A glutamine on a helix sits amid the greasy side chains of this binding site, offering hydrogen bonds where leucine, isoleucine and phenylalanine offer none. It belongs to our target, a putative quinol monooxygenase from Rhizobium, and the binder is a nanobody.

Target sequence: MIYVIAHLKTHPGKGAEVVSDAAPLIAGTRKEAGCIFYDLYQKPGEPDTLVFVSQWESREALEAHFAEPHIVAFQKATAELVADGRIEVVHSDKVEVL

Starting nanobody: EVQLQASGGGFVQPGGSLRLSCAASGYTESIFAMGWFRQAPGKEREFVSAIGLGKKVVTYYADSVKGRFTISRDNSKNTVYLQMNSLRAEDTATYYCAPVDPLNPWRPAKGYDYWGQGTQVTVSS

Folding the sequences together gives this model.
Amino acid sequence: MIYVIAHLKTHPGKGAEVVSDAAPLIAGTRKEAGCIFYDLYQKPGEPDTLVFVSQWESREALEAHFAEPHIVAFQKATAELVADGRIEVVHSDKVEVL
Amino acid sequence: EVQLQASGGGFVQPGGSLRLSCAASGYTESIFAMGWFRQAPGKEREFVSAIGLGKKVVTYYADSVKGRFTISRDNSKNTVYLQMNSLRAEDTATYYCAPVDPLNPWRPAKGYDYWGQGTQVTVSS
């Protein structure tokens, strides 16, 4: 079971534009085989700080995700809007739901 | 920890060809995409090309190398290749490989600090 935390920092004032550009990415990703959930959050009071939180059934599903047309389209749309990014891939043996 | 080692550089005349190799060792499960970067003396390191490592191939090229360079991979050998054709003097640089951010493939993966020695490519008339 794999969680992915993708941190994005946009150039000043570009957060809303990146959120808008992410809509087709989110919609397409939620239809992918092996995507359990896929969400985008914008930090309150810091609109240029964004995080994707997602869960995947396998590494193979996550690898296929990064080759999808909606990913490539998002990369192109946001290439000059995103200032920094970091992706954490968390491999878990167990998840407890409270 | 993953380490990437570039090799295959050399001296070549303009218009010539070289093929670079990037071999991965260590914890390779952490790599979703790999890329090539280059640095000429007195210049900043710049993006050259990247390739995703999943079953469906996706590739990226800097505009300056499109049509001349081809990135490829052999996942069974944990190795990525850069075929460089129609080489020009401005391609002279030290070439490095690194894991890349698969959402921003023009950038090395955040926190990757091991660049190694790289491999020198010299194109001289």

Residues are numbered sequentially along each chain, not by an antibody scheme. Every structure and outcome here is computed, and none is measured in the lab.

The glutamine is the target's Gln75, and in the starting model it meets the nanobody's framework Tyr60 and much of CDR3, the third binding loop. That loop also reaches strand residues of the target, including Leu8, Asp84 and Ile87, while CDR1 lies against the helix bearing Arg59 and Phe66. Each variant is compared with the parent sequence, the best design so far.

What happens when Phe32Asn in CDR1 is paired with Leu53Glu in CDR2? Predicted binding is sharply reduced. Phe32 normally rests against the target's Arg59, Leu62, Glu63 and Phe66, whereas Leu53 has no stable partner. The variant cannot be placed on the target with confidence. Losing the ring is a plausible cause, but the swaps cannot be separated.

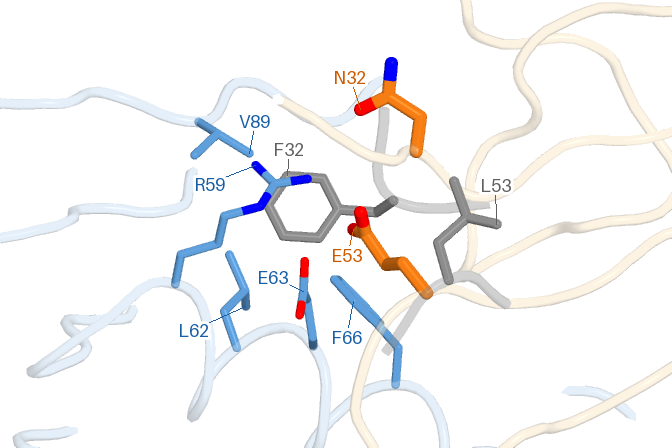
Phe32Asn and Leu53Glu laid onto the parent's pose near target Arg59, Leu62, Glu63 and Phe66, with old side chains gray, new ones orange and target residues blue. Throughout, dashed lines are the polar contacts of just the one model drawn; the text counts only contacts that most of the models share.

What about Phe32Asp alone? It is predicted to bind far worse, and no reliable pose emerges. Aspartate could in principle pair with the target's Arg59, but it probably covers Leu62 and Phe66 poorly, and it brings a negative charge toward Glu63.

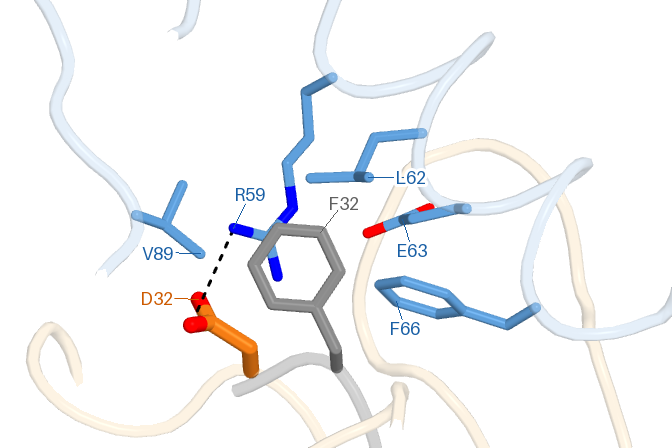
Phe32Asp beside target Arg59, Leu62, Glu63 and Phe66.

How do Pro102Phe and Arg107Ile fare in CDR3? The calculation strongly disfavors them. In the parent, Pro102 nestles against the target's Phe66 and Ile87 while its backbone hydrogen-bonds to Gln75, and Arg107 bonds to the backbone of target Val82 and Ala83. The variant's pose is uncertain. A bulky ring may crowd the first spot, and an isoleucine side chain cannot hydrogen-bond at the second.

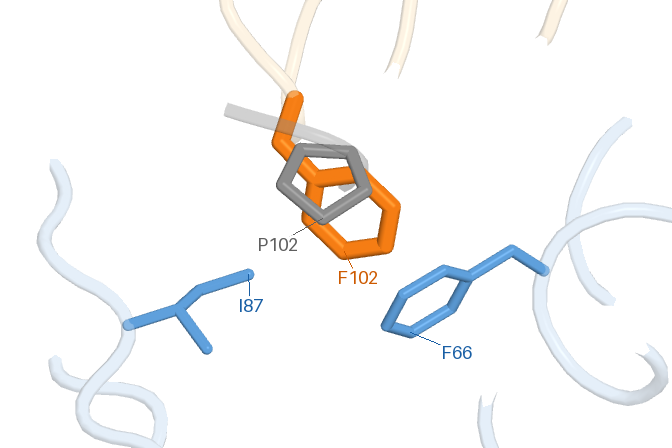
Pro102Phe with target Phe66 and Ile87.

What does Leu103Ser do? It is predicted to be harmful. Leucine leans on the target's Leu8 and Ile87, while serine gives up that packing and makes a backbone hydrogen bond to Gln75. The bond apparently does not repay the lost hydrophobic contact.

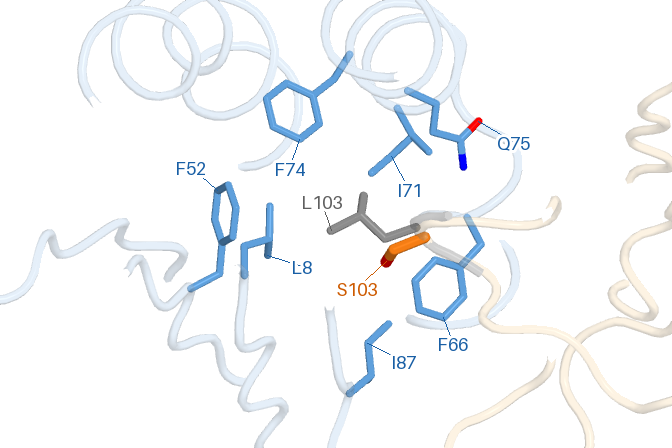
Leu103Ser among target Leu8, Phe74, Gln75 and Ile87.

And Leu103Glu together with Arg107Lys? The result is a large predicted loss, with no trustworthy pose. Glutamate would put a charge where leucine meets the target's Leu8 and Ile87. Lysine keeps arginine's charge but lacks the broad tip suited to bonding with the backbone of target Val82 and Ala83. Either could contribute.

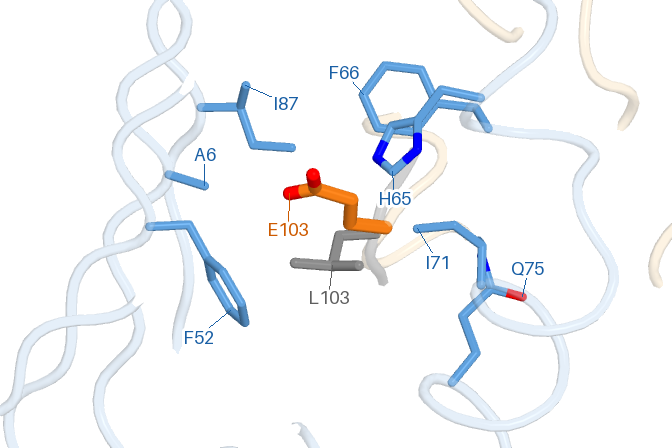
Leu103Glu laid onto the parent's pose near target Phe66, Ile71, Gln75 and Ile87.

How does the loop respond to Pro105Gly? Predicted binding drops steeply. Pro105 lies against the target's Gln75, and with glycine the complex has no convincing arrangement. Proline restricts a backbone and glycine frees it, so the cost may come from a looser CDR3 as well as the missing contact.

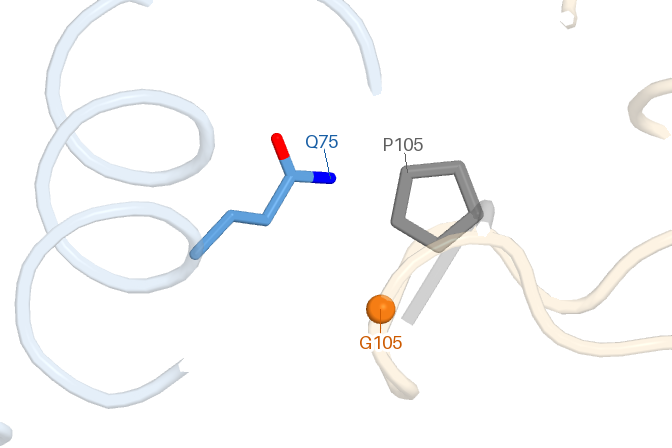
Pro105Gly laid onto the parent's pose beside target Gln75.

What comes of combining Phe32Trp with Pro105Ile? This variant is predicted to bind worse. Tryptophan keeps the old ring's contacts with target Arg59, Leu62, Glu63 and Phe66. Ile105 replaces proline's packing on Gln75 with a backbone hydrogen bond, and the nanobody's Tyr60 leaves Gln75 to bond with the backbone of Phe66. The disturbance around Gln75 may be the problem, though neither swap is tested alone.

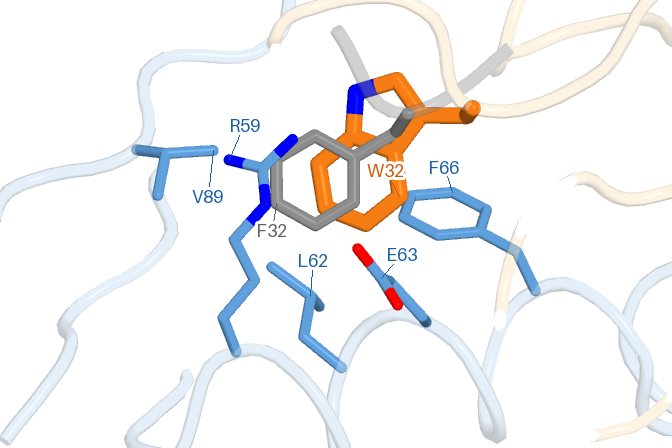
Phe32Trp against target Arg59, Leu62, Glu63 and Phe66.

Where do Asn104Pro and Arg107Ser lead? To a large predicted loss. Asn104 only grazes the target's Val82, and proline instead settles on Gln75 and Ala79. Ser107 loses arginine's backbone bonds and merely brushes target Asp84 and Gly85. Elsewhere in CDR3, Pro105 trades Gln75 for Ala83, Asp101 gains contacts with Arg86 and the Ile87 backbone, and Lys110 loses its salt bridge to Asp84. The new contacts seem a poor exchange for the old polar ones.

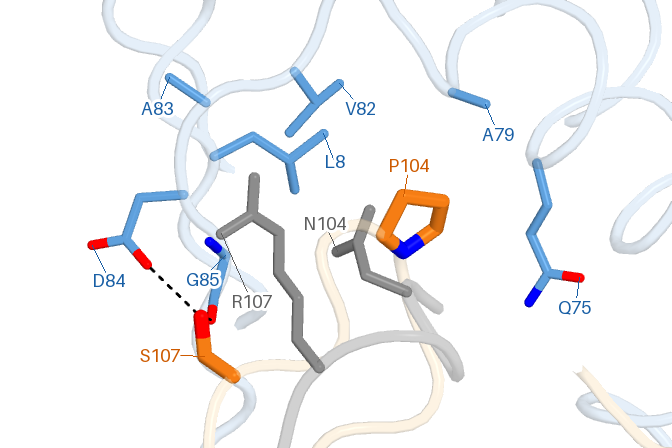
Asn104Pro and Arg107Ser near target Gln75, Ala79, Val82, Ala83 and Asp84.

What if Phe32Gln accompanies Leu103Ser? The pair is predicted to be very harmful, and its placement on the target is unresolved. Both swaps put polar groups where hydrophobic ones meet the target, around Phe66 and Leu8 respectively. Leu103Ser alone has a smaller predicted cost, which suggests that the glutamine adds to it.

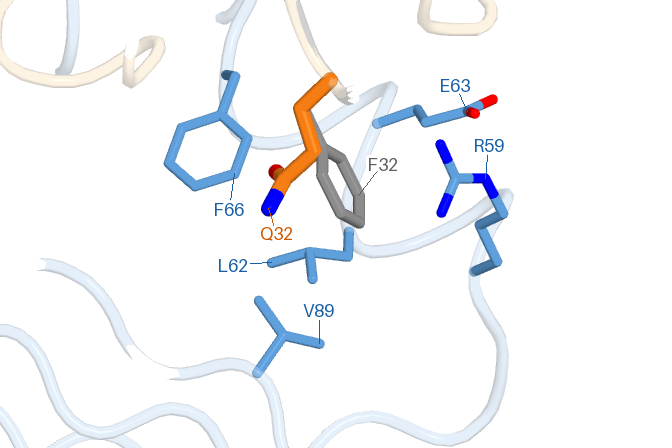
Phe32Gln laid onto the parent's pose by target Arg59, Leu62, Glu63 and Phe66.

How about a pair of isoleucines, Phe32Ile and Asp101Ile? They are heavily disfavored by the calculation, which finds no dependable pose. Isoleucine is hydrophobic, but may not span the target helix as the Phe32 ring does. Asp101 sits against target Ile87, a seemingly suitable neighbor for another isoleucine, but its swap cannot be judged separately.

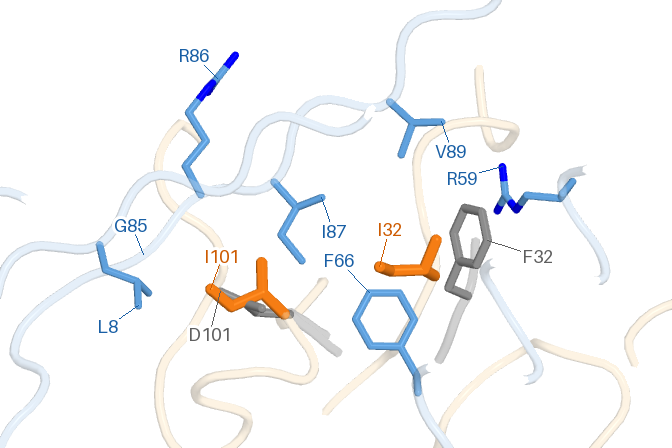
Phe32Ile and Asp101Ile with target Arg59, Phe66, Arg86 and Ile87.

What is the effect of Pro105Leu? Predicted binding is reduced. Leu105 bonds to the target's Gln75 through its backbone instead of packing there, and the nanobody shifts. In CDR2, Lys55 and Lys56 gain backbone bonds to target Glu63, and Lys56 touches Ala64. In CDR1, Glu29 loses its bond to target Arg59, and Phe32 slips off Arg59 and Leu62. Like the glycine result, this suggests that proline helps set the loop's shape.

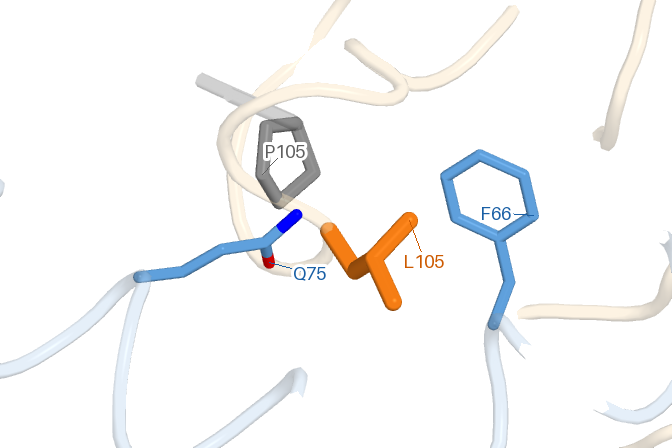
Pro105Leu with target Phe66 and Gln75.

What do Phe32Gln and Pro102Leu do together? The variant is predicted to bind much worse, and there is no firm pose to inspect. Both original residues touch the target's Phe66, so the swaps may undermine that patch from either side. Their separate shares are unknown.

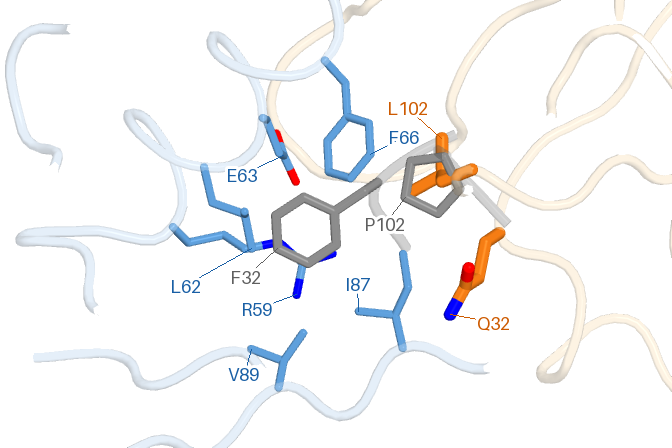
Pro102Leu and Phe32Gln around target Arg59, Leu62, Phe66 and Ile87.

How does Asn104Phe compare? It is predicted to bind better. Where asparagine skims the target's Val82, phenylalanine packs against Leu8, Phe74 and Val82. The nanobody's Leu103 also gains a backbone bond to Gln75, while Pro105 loses its packing there. The likely benefit is that the ring covers a hydrophobic patch the small polar side chain leaves unused. This variant becomes the parent sequence.

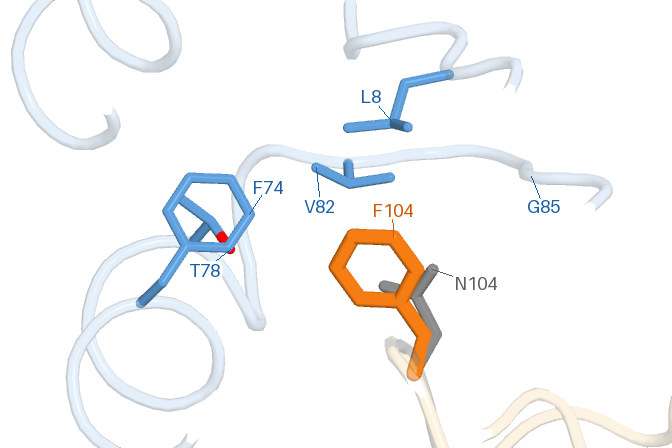
Asn104Phe among target Leu8, Phe74, Thr78 and Val82.

What about Phe104Ile at the same position? Predicted binding is essentially unchanged. Isoleucine keeps the target's Leu8 and Val82 but not Phe74, while the nanobody's Leu103 picks up Leu8 and Pro105 returns to Gln75. The patch seems to reward hydrophobic bulk without requiring a ring. Phe104 stays in the parent.

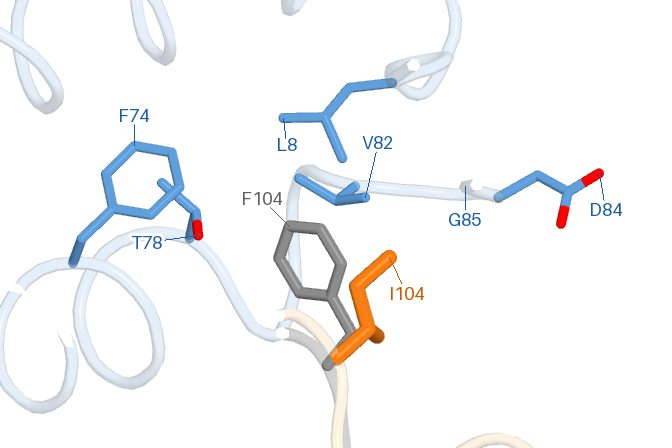
Phe104Ile among target Leu8, Phe74, Thr78 and Val82.

Back in CDR1, what does Phe32Val do? It brings a large predicted loss. Valine only just reaches the target's Arg59 and Glu63, and the ring's contacts with Leu62 and Phe66 disappear. Being hydrophobic is apparently not enough here without size and reach.

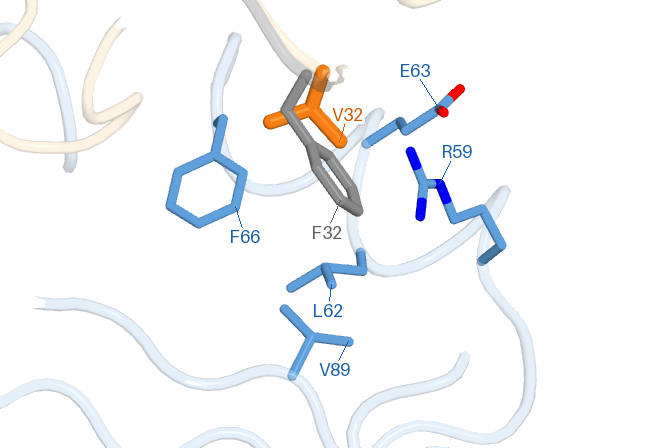
Phe32Val beside target Arg59, Leu62, Glu63 and Phe66.

How do Arg107Pro and Lys110Thr turn out? Predicted binding is greatly reduced. Pro107 loses arginine's hydrogen bond to the backbone of target Ala83 and hardly meets that residue. Thr110 gives up lysine's salt bridge to Asp84 and its packing on Arg86, keeping only a faint touch on Asp84. Leu103 gains contact with target Ile71, but this edge of the site appears to prefer long, positively charged side chains.

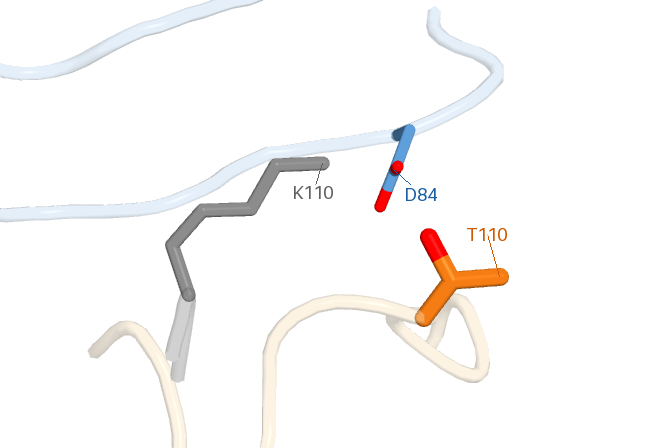
Lys110Thr near target Asp84, with the parent laid onto the variant's pose.

What happens with Phe32Tyr and, in CDR2, Gly52Asn? The calculation favors the pair. Tyrosine retains the packing on target Arg59, Leu62, Glu63 and Phe66 and adds a hydrogen bond to Arg59. Gly52 has no lasting contact, and asparagine only brushes target Ala67. The new bond is the more obvious explanation, though no variant isolates it. Both swaps are carried forward.

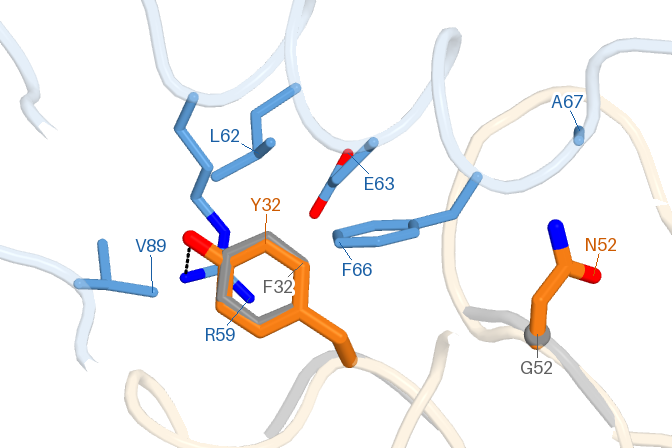
Phe32Tyr and Gly52Asn with target Arg59, Leu62, Glu63, Phe66 and Ala67.

That variant is the best design overall. It differs from the start by Phe32Tyr, Gly52Asn and Asn104Phe, has a confidently modelled interface, and is predicted to bind far better.

Final nanobody: EVQLQASGGGFVQPGGSLRLSCAASGYTESIYAMGWFRQAPGKEREFVSAINLGKKVVTYYADSVKGRFTISRDNSKNTVYLQMNSLRAEDTATYYCAPVDPLFPWRPAKGYDYWGQGTQVTVSS

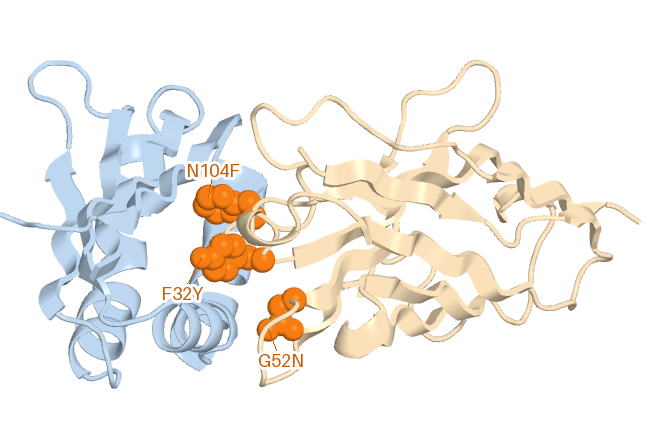
The final complex, with the target pale blue, the nanobody pale orange and the side chains that differ from the start as orange spheres.

So what does this target want? The predictions favor an aromatic ring at nanobody position 32, lying across the target's Arg59, Leu62, Glu63 and Phe66. Tyrosine is in the best design, and every variant without a ring there is strongly disfavored. They also favor hydrophobic side chains at 103 and 104, facing the patch around target Leu8, Phe74 and Val82: leucine at the first, and phenylalanine or isoleucine at the second.

Around the target's Gln75, the favored design keeps the nanobody's Tyr60, Trp106, Pro102 and Pro105, with the clearest evidence for Pro105. At the polar edge it keeps Arg107 and Lys110, both modelled in salt bridges with target Asp84, although these and Pro102 are only ever changed alongside another residue. The predictions argue against shrinking position 32, making 103 polar, replacing the loop's prolines or stripping the positive charges that face Asp84.